# Shaping a minibinder against a SpoVG family protein

The target is a SpoVG family protein from Ezakiella: MEITSVNVRLMENTGKLKAVCKVVMDDELAIHELKIIEGIHGLFIAMPSRQVKDEYFDIVHPVTNTMRKKMEEAIFKAYEAELARVD

The starting binder has 71 residues: SPEEQKRLEKFIKKVAKVIKEEGEDIISEENGKEFMSLAKKAKSLKEVASLVMKYNLQFKFANEILAILNQ

A model of the two together, with the target as the first chain:
């Protein structure tokens, strides 16, 4: 399964949420509401989730480390490109 | 506060459950034990969130961490 497009919307503020993303898999499946978060030890990605009280449950997630790393690589590449485009 | 302590214990329990269920797929046995030892001493949600990120578990708890970091 391949990531065939990534759209990145940069946040306008200096908060921990840096961007909201959409990915398209195999030109056939769109996933919305992926988030890029700045943590203490670097950037990481949140999958789309449902919140129940103070807990979060991913509604979409990679089930293999291979797929997770492919998604991370594609999303972070698109994020850096978007930062460079608007700089 | 009693409510913050309840949330802290609940989050630690959730992370512990994921480590137990997924095991070596997400964290070495050695690092999982080290994480749990440090998490038991944690005084705040932000401290546990920092430990989660230190041990590269953030992909499992990213939305919880975002909520904690925005407090």
């Amino acid at each position: 399964m391949e990531i065939t497009s990534v759209n990145v919307r940069l946040m306008e503020n200096t908060g921990k949420l840096k961007a909201v993303c959409k990915v398209v898999m195999d030109d056939e499946l769109a996933i919305h509401e992926l988030k890029i978060i700045e943590g203490i030890h670097g950037l990481f990605i949140a999958m789309p989730s449902r919140q129940v009280k103070d807990e979060y449950f991913d509604i979409v997630h990679p089930v293999t480390n291979t797929m997770r790393k492919k998604m991370e690589e594609a999303i972070f590449k698109a994020y850096e490109a978007e930062l460079a485009r608007v700089d | 506060s009693p409510e913050e302590q309840k949330r802290l214990e609940k989050f630690i329990k959730k992370v512990a459950k994921v480590i137990k269920e997924e095991g070596e797929d997400i964290i070495s046995e050695e690092n999982g034990k080290e994480f749990m030892s440090l998490a038991k001493k944690a005084k705040s949600l932000k401290e546990v969130a920092s430990l989660v990120m230190k041990y590269n578990l953030q992909f499992k708890f990213a939305n919880e961490i975002l909520a904690i970091l925005n407090q």

The site spans strands and loops of the target. Binder helix 4 lies across target Ile37, Phe44, Ala46 and Tyr56, helix 3 meets the target loop at Gly39 and Ile40, and helix 1 reaches target Asp54. All structures and binding outcomes here are computed rather than measured. Each round makes a change to the incumbent, the best design so far.

## Helix 4 and the target's strands

Round 1. Binder Asn70 only grazes target Lys16. What happens on changing asparagine 70 to aspartate?

Prediction: The change is expected to be tolerated, and the starting design stays the incumbent. Aspartate also just brushes the lysine, probably too lightly for its charge to matter.

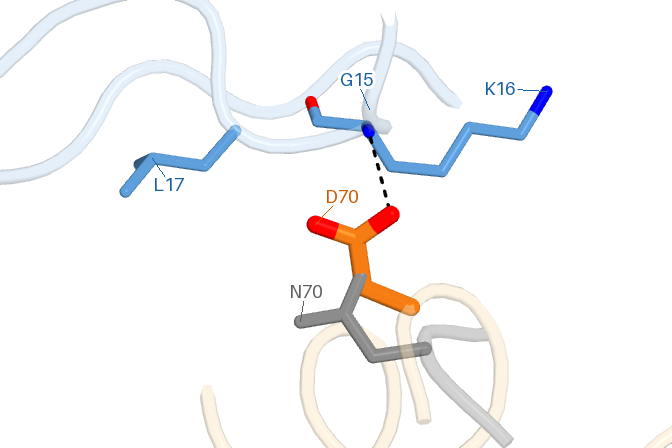
Asparagine 70 (gray) to aspartate (orange), with target Gly15, Lys16 and Leu17 in blue. Throughout, dashed lines are the polar contacts of just the one model drawn; some don't hold up in repeat predictions, and the text doesn't count them.

Round 2. Binder Asn63 hydrogen-bonds to the target's Ser49 and Met47 backbone, and rests against Tyr56. How does asparagine 63 to histidine fare?

Prediction: Predicted affinity is far lower. Histidine keeps those contacts and adds target Ala46, but others shift: helix 3 gains target His41, while helix 1 loses Glu55 and Tyr56. The ring may displace the binder.

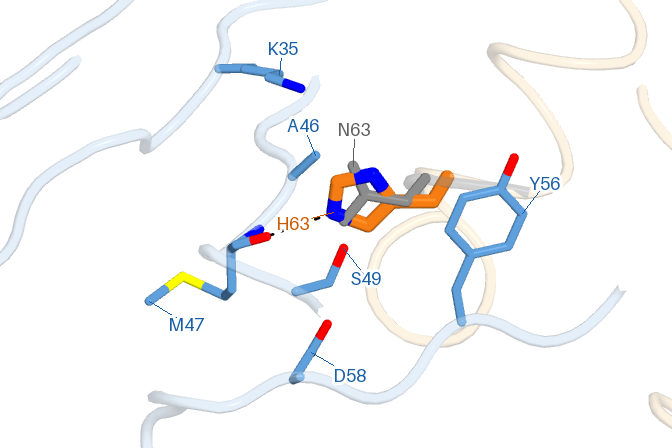
Asparagine 63 to histidine, with target Met47, Ser49 and Tyr56.

Round 3. Binder Ala62 sits against target Phe44 and Ala46. What does alanine 62 to valine do?

Prediction: It is expected to reduce affinity sharply. No reliable bound arrangement emerges, perhaps because a branched side chain lacks room.

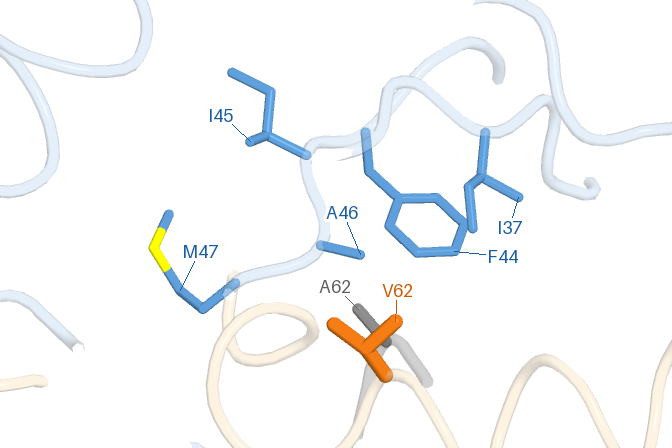
Alanine 62 to valine, beside target Phe44 and Ala46.

Round 4. Binder Asn63 bonds to target Met47 and Ser49. What follows from asparagine 63 to glycine?

Prediction: Predicted affinity decreases steeply, and the binder's placement becomes uncertain. Glycine has no side chain to make those bonds and may also loosen the helix.

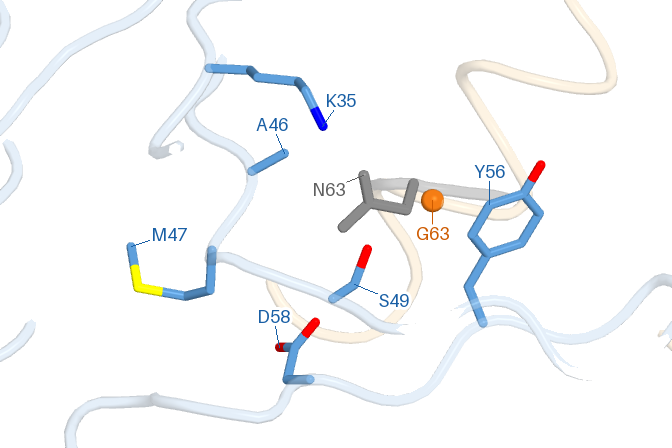
Asparagine 63 to glycine, near target Met47 and Ser49.

Round 5. Binder Asn63 also touches the aromatic target residue Tyr56. What about asparagine 63 to tyrosine?

Prediction: This is predicted to weaken binding greatly. Tyrosine reaches target Lys35 and Ala46 and keeps the Met47 bond, but loses the Ser49 bond. Helix 1 loses its contacts, again suggesting displacement.

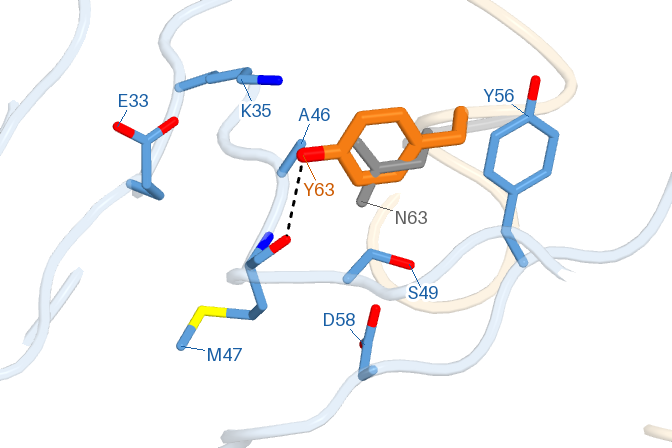
Asparagine 63 to tyrosine, among target Lys35, Ser49 and Tyr56.

Round 6. Binder Leu66 nestles against target Lys16, Leu17 and Ile37. How does leucine 66 to phenylalanine compare?

Prediction: Predicted affinity is about the same, so leucine stays. The ring keeps those neighbors and adds target Lys35, suggesting room for a larger hydrophobic group.

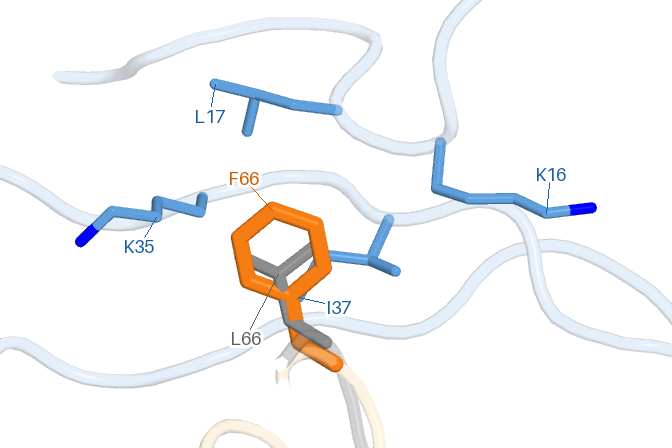
Leucine 66 to phenylalanine, with target Lys16, Leu17, Lys35 and Ile37.

Round 7. Return to binder Asn63, amid target Met47, Ser49 and Tyr56. What comes of asparagine 63 to phenylalanine?

Prediction: It is predicted to be very damaging, with no dependable model of the complex. Phenylalanine adds bulk and cannot replace the amide's hydrogen bonds, and both could contribute.

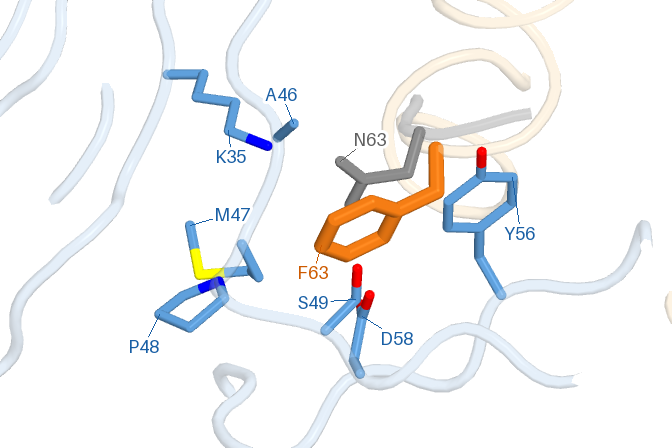
Asparagine 63 to phenylalanine, overlaid on the earlier design's pose, with target Met47, Ser49 and Tyr56.

Round 8. Binder Ile65 leans on target Phe44. What would you expect from isoleucine 65 to tyrosine?

Prediction: Predicted affinity is much lower, and the binder cannot be placed with confidence. The longer, polar-tipped ring may fit poorly here.

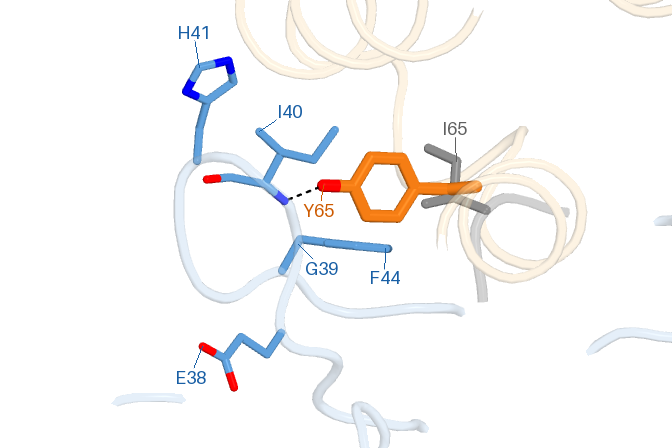
Isoleucine 65 to tyrosine, near target Gly39, Ile40 and Phe44.

Round 9. Binder Asn63 offers target Met47 and Ser49 a neutral amide. What happens with asparagine 63 to lysine?

Prediction: This is expected to reduce affinity greatly, and the bound geometry is unresolved. Taken together, the substitutions suggest that this position needs both asparagine's compact shape and its hydrogen bonding.

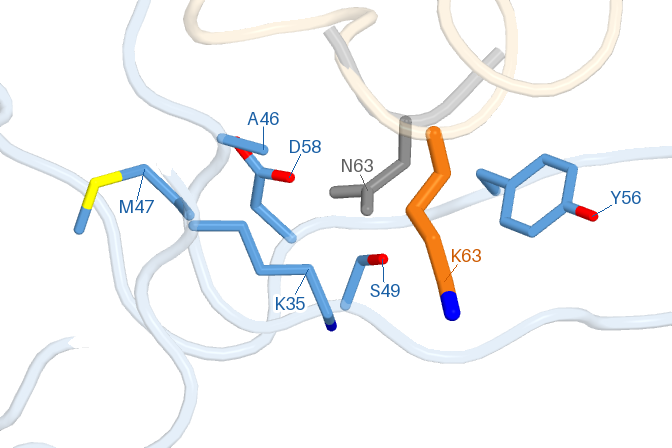
Asparagine 63 to lysine, with target Met47, Ser49 and Asp58.

Round 10. Binder Leu69 lies against target Lys16. How does leucine 69 to proline turn out?

Prediction: Predicted affinity decreases sharply, with no trustworthy pose. Proline lacks the backbone hydrogen that helices use for bonding, so it probably distorts the end of helix 4.

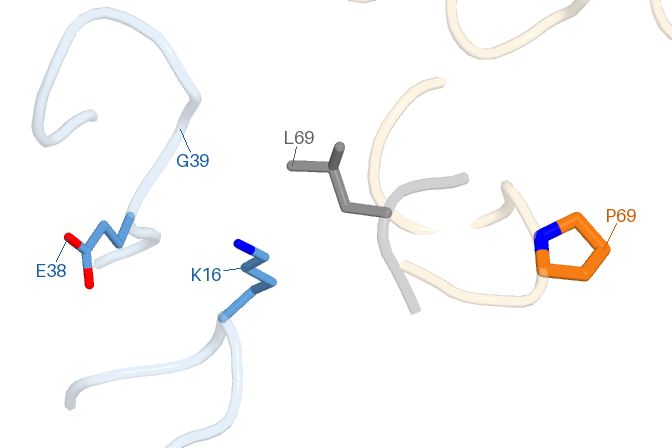
Leucine 69 to proline, overlaid on the earlier design's pose, with target Lys16, Glu38 and Gly39.

Round 11. Binder Glu64 rests on target Tyr56. What does glutamate 64 to phenylalanine bring?

Prediction: It is predicted to weaken binding severely. No reliable complex emerges, so contacts cannot tell us why.

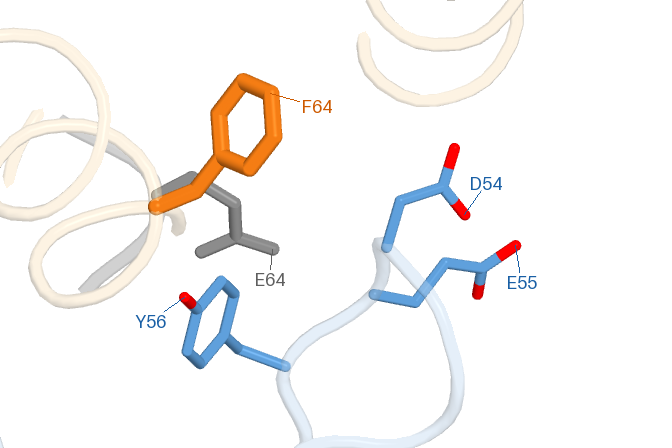
Glutamate 64 to phenylalanine, beside target Asp54, Glu55 and Tyr56.

Round 12. At that same contact with target Tyr56, what about changing binder glutamate 64 to serine?

Prediction: This is predicted to be tolerated, and the incumbent keeps glutamate. Serine scarcely reaches the tyrosine, so glutamate's packing seems dispensable, although the position rejects phenylalanine.

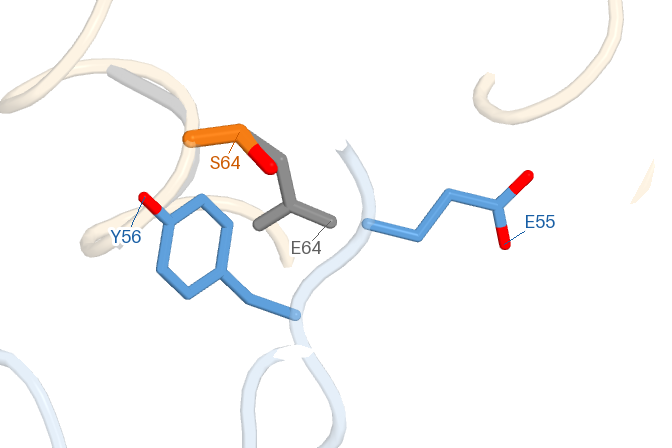
Glutamate 64 to serine, beside target Glu55 and Tyr56.

Round 13. Binder Gln58 presses against target Phe44. How does glutamine 58 to tyrosine fare?

Prediction: Predicted affinity is far lower, and the binder's position is uncertain. As at binder positions 62 and 65, extra bulk around target Phe44 may be the trouble.

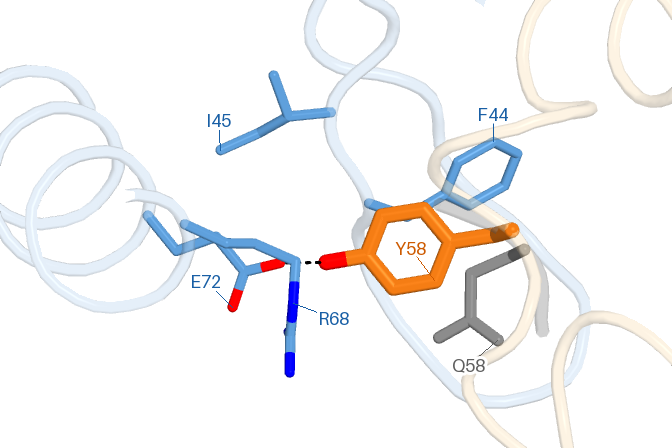
Glutamine 58 to tyrosine, with target Phe44, Ile45 and Arg68.

## The flanks: target Asp54, Arg68 and Lys16

Round 14. On helix 1, binder Lys10 forms a salt bridge with target Asp54 and touches Glu55. What follows from lysine 10 to arginine?

Prediction: Predicted affinity increases, and this design becomes the incumbent. Arginine keeps the salt bridge but drops the Glu55 contact. Its broad guanidinium group may pair better with the carboxylate, though the contacts alone do not explain the gain.

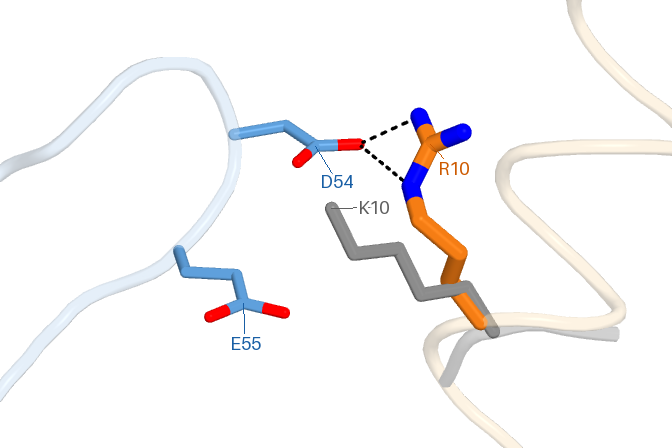
Lysine 10 to arginine, with target Asp54 and Glu55.

Round 15. On helix 4, binder Phe59 lies against target Arg68. What does phenylalanine 59 to histidine do?

Prediction: Predicted affinity is essentially unchanged, so phenylalanine stays. Histidine makes the same contact, suggesting that either flat ring serves.

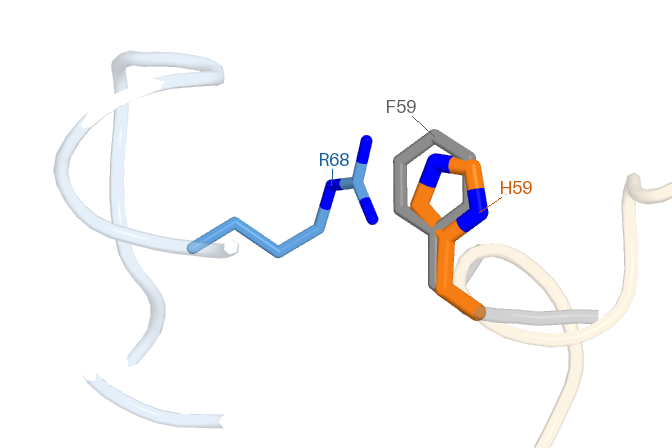
Phenylalanine 59 to histidine, beside target Arg68.

Round 16. Binder Leu66 touches target Lys16 as well as Leu17 and Ile37. What would you expect from leucine 66 to glutamate?

Prediction: It is predicted to be highly damaging. Glutamate retains only Ile37, while binder Met53 loses target Phe44 and binder Glu64 loses a hydrogen bond that the incumbent makes to the target's Tyr56 backbone. A charge probably suits this largely hydrophobic patch poorly, despite the nearby lysine.

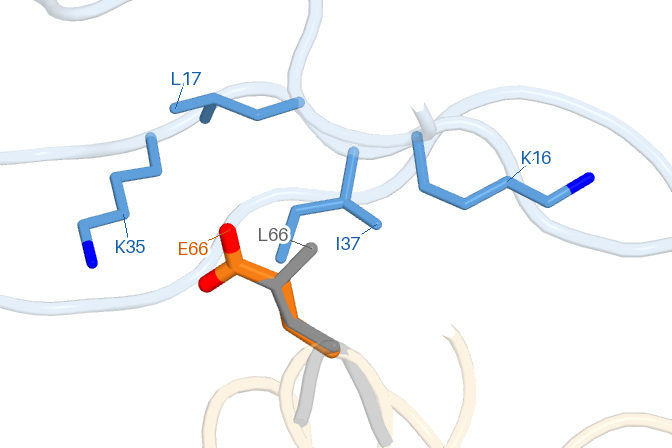
Leucine 66 to glutamate, with target Lys16, Leu17 and Ile37.

## Target Phe44 and the neighboring loop

Round 17. On helix 3, binder Met53 contacts target Gly39, Ile40 and Phe44. How does methionine 53 to glutamate compare?

Prediction: It is expected to enhance affinity, and it joins Arg10 in the incumbent. Glutamate keeps those contacts, adds target His41, and hydrogen-bonds to the backbone of Ile40 and His41. Binder Ser50 now touches target Ile40 and bonds to His41, which binder Lys54 also meets. The carboxylate likely anchors the loop by accepting bonds from its backbone NH groups.

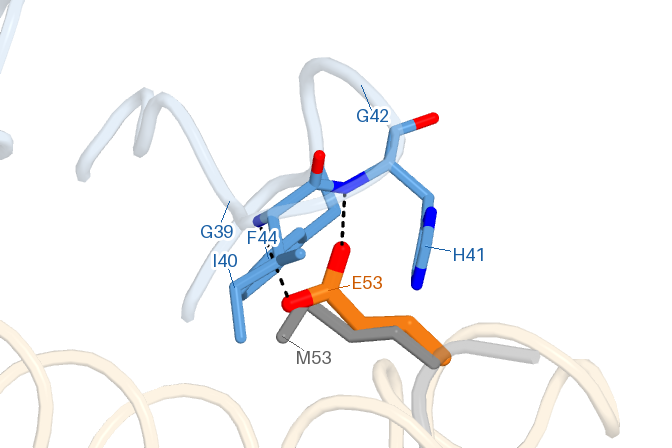
Methionine 53 to glutamate, with target Gly39, Ile40, His41 and Phe44.

Round 18. On helix 4, binder Ala62 still faces target Phe44 and Ala46. What happens with alanine 62 to serine?

Prediction: Predicted affinity is much lower, so alanine stays. Serine touches the same residues, leaving the drop unexplained by contacts. Alongside valine, it suggests a tight, nonpolar space.

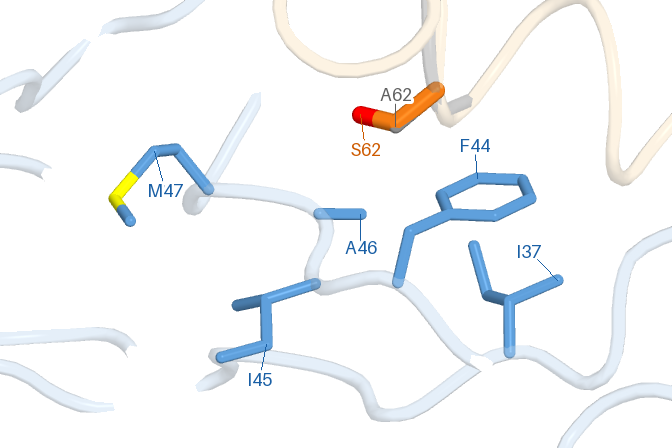
Alanine 62 to serine, beside target Phe44 and Ala46.

## The whole interface

The best design carries lysine 10 to arginine and methionine 53 to glutamate. Its predicted affinity is far higher than the starting design's, and its interface is modelled with confidence.

Its sequence is: SPEEQKRLERFIKKVAKVIKEEGEDIISEENGKEFMSLAKKAKSLKEVASLVEKYNLQFKFANEILAILNQ

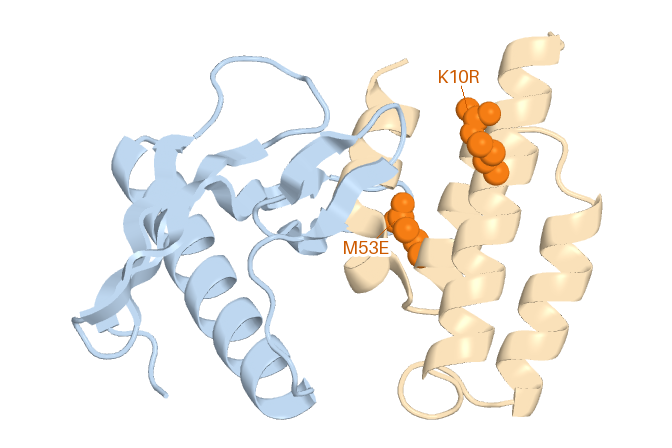
The final complex, with the target pale blue, the binder pale orange and the changed side chains as orange spheres.

What does this target want? The predictions favor a closely fitted helix 4, with tiny Ala62 against target Phe44 and Ala46, Asn63 bonding to target Met47 and Ser49, and leucine or phenylalanine at binder position 66. Around that core, they favor binder Arg10 opposite target Asp54 and binder Glu53 at the backbone of target Ile40 and His41. The binder has some latitude for histidine at 59, serine at 64 and aspartate at 70.

They argue against enlarging binder Ala62 or replacing Asn63, and against giving the binder tyrosine at 58 or 65, phenylalanine at 64, glutamate at 66 or proline at 69.